# Nanobody variants against thioredoxin

A tryptophan on a surface loop is the most distinctive residue of this site on thioredoxin, a small redox protein. The binder is a nanobody, numbered sequentially along its chain. All structures and binding effects described here, however plausible, are computed rather than measured.

Target sequence: MAHKAIELTDANFEEIINSDKPVLVDFWAEWCGPCRMVGPVVEELAGDYEGRVVVGKVDVDANPQTSAKFGIRSIPTLLVFKNGQVVDKQVGAVPKNVLAQKLDGQLA

Starting nanobody: QLQLVESGGGLVQAGGSMRLSCAASRNIIDYVVGWHRQAPGKQRELVAKIEGTTPSYADSVKGRFTISRDNTKNTVYLQMNSLKVEDTAVYYCAALSEESGDLYWGQGTQVTVSS

The two are predicted to dock like this:
């Protein structure tokens, strides 16, 4: 059983978003119903983009510093990073193809 | 905007009881409300939540803590009984909108359980 999305925390977040690859980050919480719908999609994308995009998840309950830094006021929220900078944002649950198009745009 | 203010924390001896309150600035009937805690050197964890009238609890507090809500006062409570030293933490109230995903946090209240 492989979990392709990585766990991002207050401790490792800055290192990971400064990857030479685009980084997709899913901000979520255990008690969030819509987050349960997005989680499997994010795992699929982690597999589809293995080696090309880093895909991670931040539990906002456990990681208040990261959530506050990026002004996460609703969940789920997905951010796309490139060279440590936010280049795209999606608030709320969306279909896989919407997120895939955002990632493809950063790889072209 | 929704504002949450926790109160009721303080110092209590082990085996004692304490009730925390989370007062909301407006009606929160459509929110899931949770109590979280962060002990020194540990990550913040959910200890209880209430969705509608349905409560749930972390295993570490089950049978000792009770979450309840009074929608006429826009307030959610955490009754903490049989307190242990390991319950020492800053307790935070959070409200999550079931419709929009908006998440609001209070500033926290310190609970210290002495032996």
């Amino acid at each position: 059983m492989a979990h392709k999305a990585i766990e991002l925390t207050d401790a490792n977040f800055e290192e990971i978003i400064n990857s030479d690859k685009p980084v997709l980050v899913d901000f979520w919480a255990e008690w969030c119903g819509p987050c349960r719908m997005v989680g499997p999609v994010v795992e699929e994308l982690a597999g589809d983009y293995e080696g090309r995009v880093v895909v991670g998840k931040v539990d906002v309950d456990a990681n208040p510093q990261t959530s506050a830094k990026f002004g996460i006021r609703s969940i789920p929220t997905l951010l796309v990073f490139k060279n440590g900078q936010v280049v795209d944002k999606q608030v709320g649950a969306v279909p896989k193809n919407v997120l895939a198009q955002k990632l493809d745009g950063q790889l072209a | 905007q929704l504002q949450l203010v926790e109160s009721g924390g303080g110092l209590v001896q082990a085996g004692g009881s304490m009730r925390l309150s989370c007062a909301a600035s407006r009606n929160i009937i459509d929110y899931v409300v949770g109590w979280h805690r962060q002990a020194p050197g540990k990550q913040r964890e959910l200890v209880a939540k209430i969705e509608g009238t349905t409560p749930s609890y972390a295993d570490s507090v089950k049978g000792r803590f009770t979450i309840s809500r009074d929608n006429t006062k826009n307030t959610v409570y955490l009754q903490m009984n049989s307190l242990k030293v390991e319950d020492t933490a800053v307790y935070y109230c959070a409200a999550l909108s079931e419709e929009s995903g908006d998440l609001y946090w209070g500033q926290g209240t310190q609970v210290t359980v002495s032996s």

The nanobody surrounds that tryptophan, target Trp31, with Val32, His36, Leu46, Ala94, Leu96 and Leu103. Its CDR3 backbone pairs with target Arg73 and Ile75, while its framework meets target Asp61, Ala62 and Pro64. Each trial mutates the reference, meaning the best nanobody so far.

## 1. G101Q and L103N

In CDR3, Gly101 and Leu103 form backbone hydrogen bonds with target Ile75 and Arg73 respectively, and Leu103 also rests against target Trp31. Predicted binding is greatly diminished by G101Q with L103N. The variant cannot be placed reliably. Polar asparagine is probably a poor substitute for leucine beside an indole ring, though either mutation could be responsible.

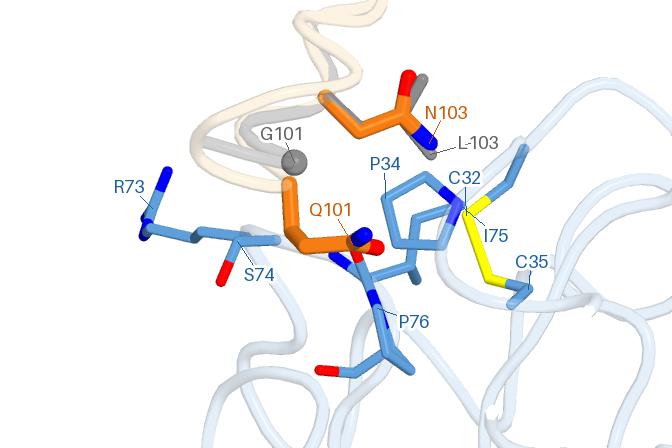
L103N and G101Q overlaid on the reference pose near target Arg73, Ser74 and Ile75, with old side chains gray, new ones orange and target residues blue. In every panel, a dashed line is a polar contact in that particular model; the text counts only contacts that most of the models share.

## 2. G34F and L96F

Gly34 in CDR1 grazes target Trp31, and Leu96 in CDR3 lies against target Trp31, Cys32 and Ile75. Changing both to phenylalanine is a predicted loss for binding. The new contacts are uncertain, but two added rings may not fit around the tryptophan.

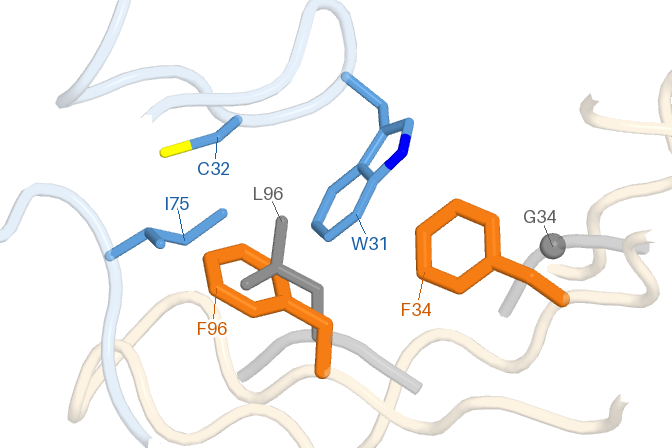
L96F and G34F beside target Trp31, Cys32 and Ile75.

## 3. G34D, L96F and G101D

Binder Gly34 and Leu96 border target Trp31, while binder Gly101 bonds to the backbone of target Ile75. It seems from the prediction that these mutations are highly unfavorable to binding. No dependable arrangement emerges. Burying carboxylates near a largely nonpolar patch would be costly, which may contribute.

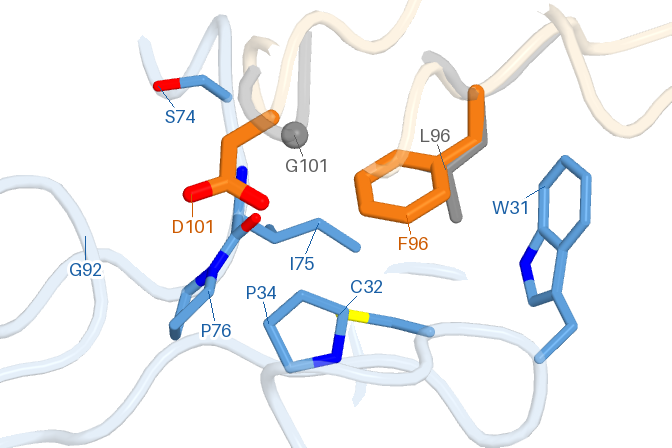
L96F and G101D overlaid on the reference pose near target Trp31, Cys32 and Ile75.

## 4. D102K and L103K

In CDR3, Asp102 brushes target Arg73 and Ser74, and Leu103 contacts target Trp31 and Arg73. With lysine at both positions, predicted affinity is severely compromised. The binding geometry is unresolved. Plausibly, the tryptophan loses hydrophobic cover while the new positive charges repel the arginine.

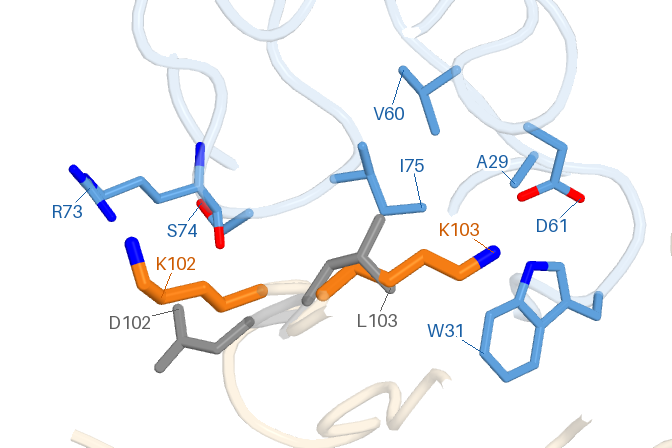
L103K and D102K overlaid on the reference pose near target Trp31, Arg73 and Ser74.

## 5. A94I, A95Y and G101S

Within CDR3, Ala94 sits against target Trp31, Ala95 skims it, and Gly101 pairs with target Ile75. This variant's modelled grip is far looser than the reference's. It has no trustworthy placement. Isoleucine may crowd the tryptophan, but the three effects cannot be separated.

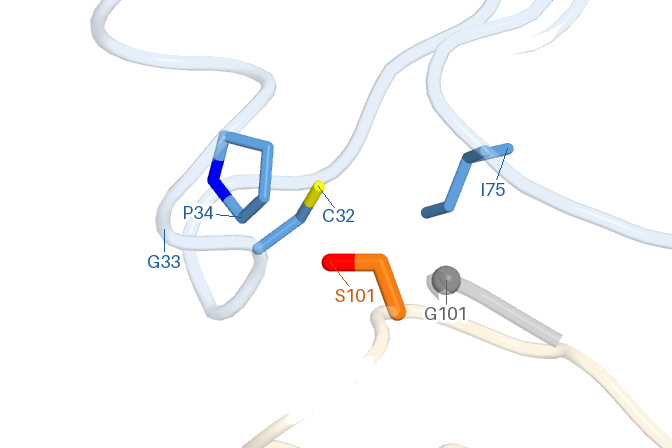
G101S near target Cys32, Pro34 and Ile75.

## 6. T54V and D102E

Thr54 in CDR2 has no lasting target contact, and binder Asp102 lightly meets target Arg73 and Ser74. With T54V and D102E, predicted binding holds about steady, and neither is carried forward. Val54 stays off the interface and Glu102 keeps the same faint contacts, although binder Trp105 loses its contact with target Asp61. Retaining the negative charge at a peripheral position probably disturbs little.

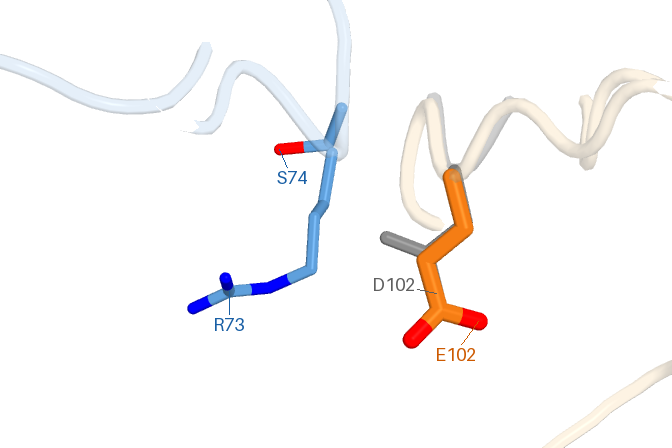
D102E beside target Arg73 and Ser74.

## 7. G101I and L103H

Here isoleucine and histidine replace the CDR3 residues whose backbones pair with target Ile75 and Arg73. Computed binding is sharply diminished, and the complex is too uncertain to assign contacts. A branched residue may restrict a backbone shape that glycine allows, and histidine may cover target Trp31 less well than leucine.

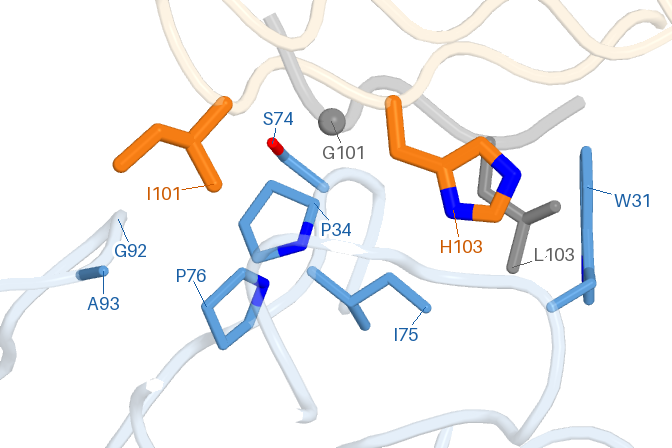
L103H and G101I near target Trp31, Ser74 and Ile75.

## 8. V32F and K49M

Val32 in CDR1 presses on target Trp31, which Lys49 in CDR2 only just reaches. V32F with K49M is a large predicted loss for binding. No clear binding mode appears. Phenylalanine may be too bulky for the valine's space, though removing the lysine could also matter.

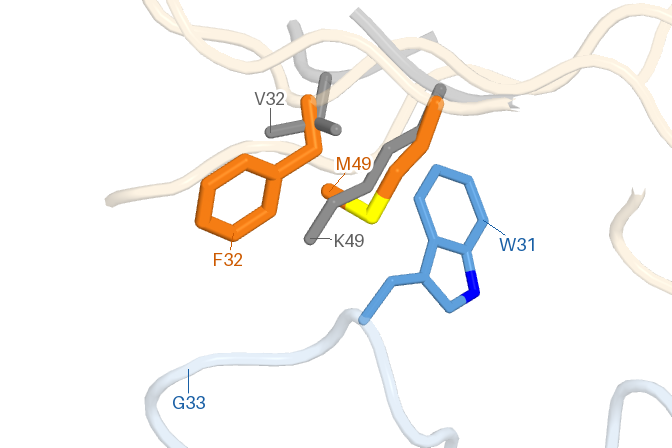
V32F and K49M near target Trp31 and Gly33.

## 9. G101S and L103H

Binder Gly101 and Leu103 hold the backbone of target Ile75 and Arg73, with the leucine also flanking target Trp31. Serine and histidine at these positions appear strongly unfavorable to predicted binding. The pose is again unreliable. Even a small residue at 101 does not rescue the pair, suggesting that L103H is costly, that glycine is needed, or both.

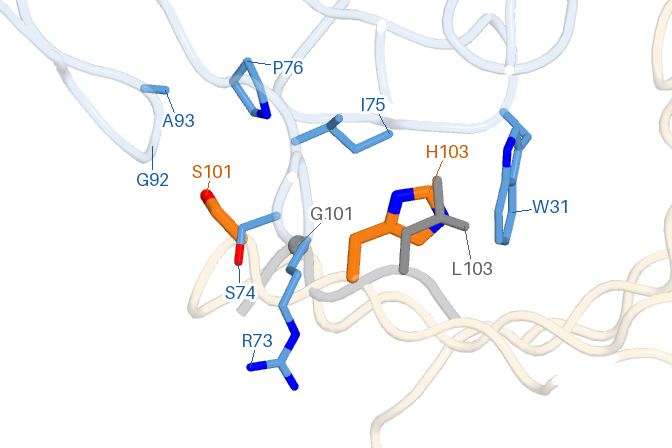
L103H and G101S near target Trp31, Arg73 and Ile75.

## 10. V32K and G34D

Binder Val32 contacts target Trp31 closely, and binder Gly34 does so marginally. Expected affinity after these mutations is badly compromised. The new side chains cannot be located with confidence. Both are charged, and the indole probably offers little compensation for the water they would shed.

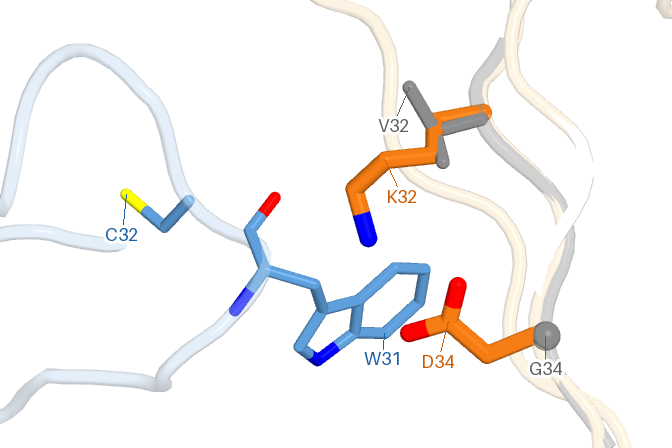
V32K and G34D overlaid on the reference pose near target Trp31 and Cys32.

## 11. A95L and L103H

Binder Ala95 lies at the fringe of target Trp31, whereas binder Leu103 leans directly on it. The variant's predicted grip is much looser than before, with no settled orientation. Every variant replacing Leu103 fares poorly, which suggests that the leucine matters, although it is never mutated alone.

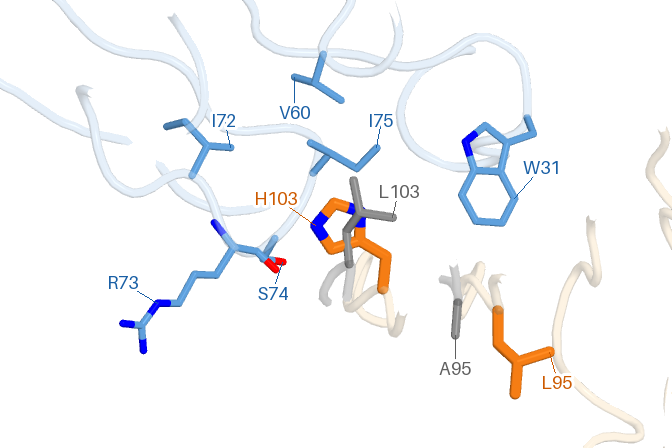
L103H and A95L near target Trp31, Arg73 and Ile75.

## 12. T54V and E98I

Neither Thr54 in CDR2 nor Glu98 in CDR3 touches the target consistently. With T54V and E98I, predicted binding improves, and this variant becomes the reference. Neither new residue makes steady contact, so the contacts do not explain the gain. The neutral result with T54V in trial 6 hints at E98I without isolating it.

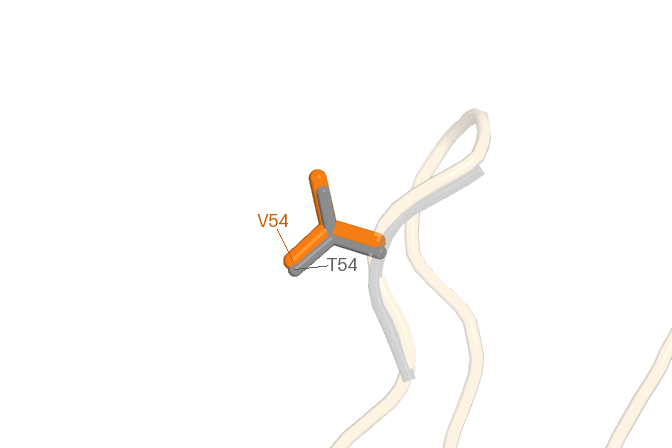
T54V, with no target residue close enough to be drawn.

## 13. I29D, V32I and E99G

Binder Val32 adjoins target Trp31, while Ile29 in CDR1 and Glu99 in CDR3 have no persistent target partner. Modelled binding is enhanced by these mutations, and all three enter the reference. Ile32 keeps the tryptophan contact, as suits a similar branched hydrophobe, and Asp29 and Gly99 gain none. A shift in loop conformation is possible, but the cause remains open.

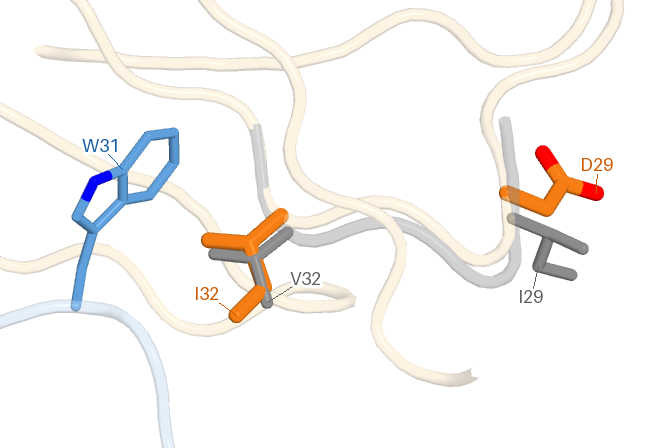
V32I and I29D with target Trp31.

## 14. G34A and L96F

Binder Gly34 scarcely reaches target Trp31, and binder Leu96 nestles among target Trp31, Cys32 and Ile75. G34A with L96F is a major loss for computed binding. Yet Ala34 now meets the tryptophan fully and Phe96 keeps the leucine's partners. Binder Asp102 also gains a hydrogen bond to target Ser74, and binder Leu103 a contact with target Ile75. These additions do not account for the loss and may conceal a strained fit.

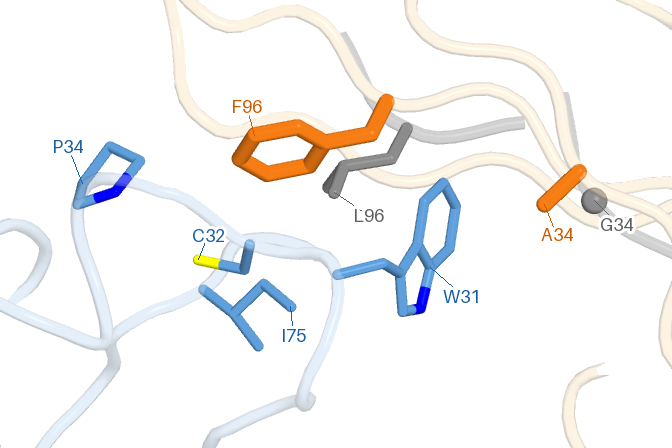
L96F and G34A near target Trp31, Cys32 and Ile75.

## 15. A95Y and S100E

In CDR3, Ala95 and Ser100 make glancing contact with target Trp31 and Ser74 respectively. Placed in the reference, A95Y and S100E are predicted to be unfavorable to binding. Both contacts stay marginal, and binder Arg44 adds a hydrogen bond to the backbone of target Val60. The interface offers no clear cause, though tyrosine might disturb the base of CDR3.

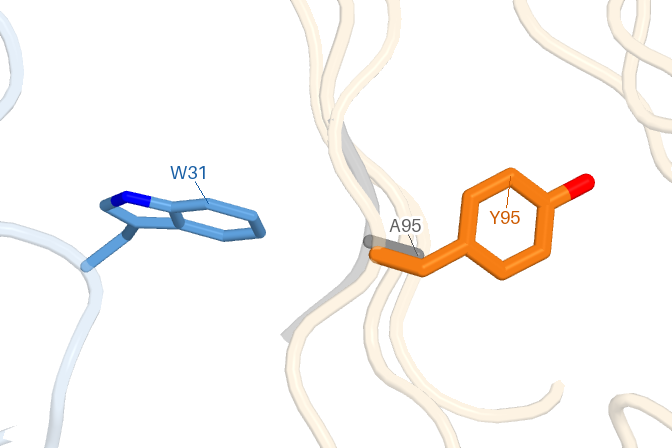
A95Y with target Trp31.

## 16. I32V and S56G

Binder Ile32 rests on target Trp31, and Ser56 in CDR2 lacks a stable target contact. Predicted affinity with I32V and S56G is improved, so both are carried forward. Val32 still meets the tryptophan, Gly56 stays off the interface, and binder Leu46 gains contact with target Glu30. Glycine may let the neighboring framework settle differently, but the return to valine could contribute too.

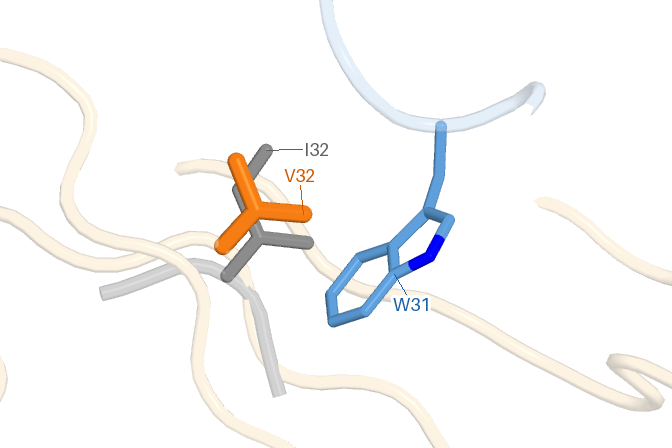
I32V beside target Trp31.

## 17. A94G and D102L

Binder Ala94 supports target Trp31, and binder Asp102 skirts target Arg73 and Ser74. This variant's computed grip is looser than the reference's. Leu102 now lies against both its target neighbors and binder Trp105 reaches the tryptophan, but Gly94 hardly touches it. Binder His36 loses its hydrogen bond to target Asp61, and binder Arg44 and Leu46 part from target Pro64 and Glu30. The lost framework contacts may outweigh the new packing.

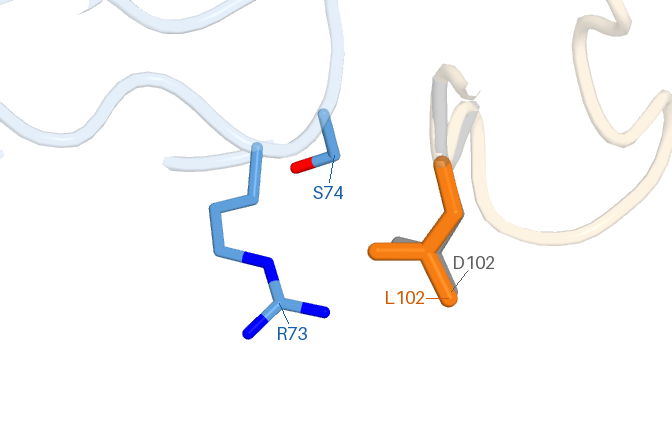
D102L beside target Arg73 and Ser74.

## 18. V32M and A95Y

Target Trp31 is in firm contact with binder Val32 and faint contact with binder Ala95. With V32M and A95Y, predicted binding weakens greatly. Binder Met32 and now Lys49 lie against the tryptophan, Tyr95 has no steady contact, and binder Leu46 loses target Glu30. The larger side chains may shift how the nanobody sits.

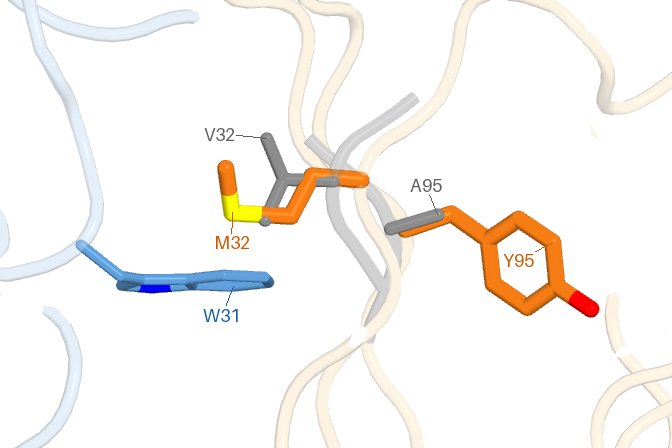
V32M and A95Y with target Trp31.

## The best design and what the target favors

The trial 16 variant is the best overall, with far better predicted binding than the start. It carries I29D, T54V, S56G, E98I and E99G, none of which makes steady target contact, and its interface is modelled with confidence.

Final nanobody: QLQLVESGGGLVQAGGSMRLSCAASRNIDDYVVGWHRQAPGKQRELVAKIEGTVPGYADSVKGRFTISRDNTKNTVYLQMNSLKVEDTAVYYCAALSIGSGDLYWGQGTQVTVSS

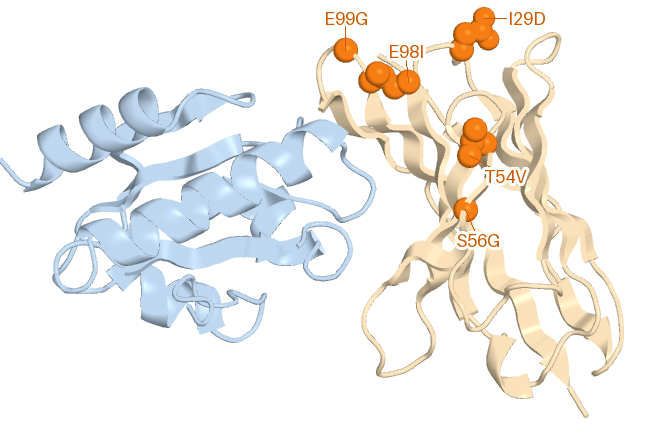
The final complex, with the target pale blue, the binder pale orange and side chains that differ from the start as orange spheres.

The predictions favor a close, mostly aliphatic pocket for target Trp31: valine or isoleucine at binder position 32, alanine at 94, and leucine at 46, 96 and 103, with small Gly34 and Ala95 alongside. They also favor keeping binder Gly101 and Leu103 paired with the backbone of target Ile75 and Arg73. In the framework, His36 and Arg44 hydrogen-bond to target Asp61, Trp105 lies against it, and Gln43 meets target Ala62, though no trial tests alternatives there.

Because the mutations come in groups, single-position preferences are inferences. On that basis, the predictions disfavor new charged, polar or aromatic side chains in the tryptophan pocket, extra bulk at 95, and replacement of Gly101. They favor preserving the pocket and varying the loop positions outside the interface.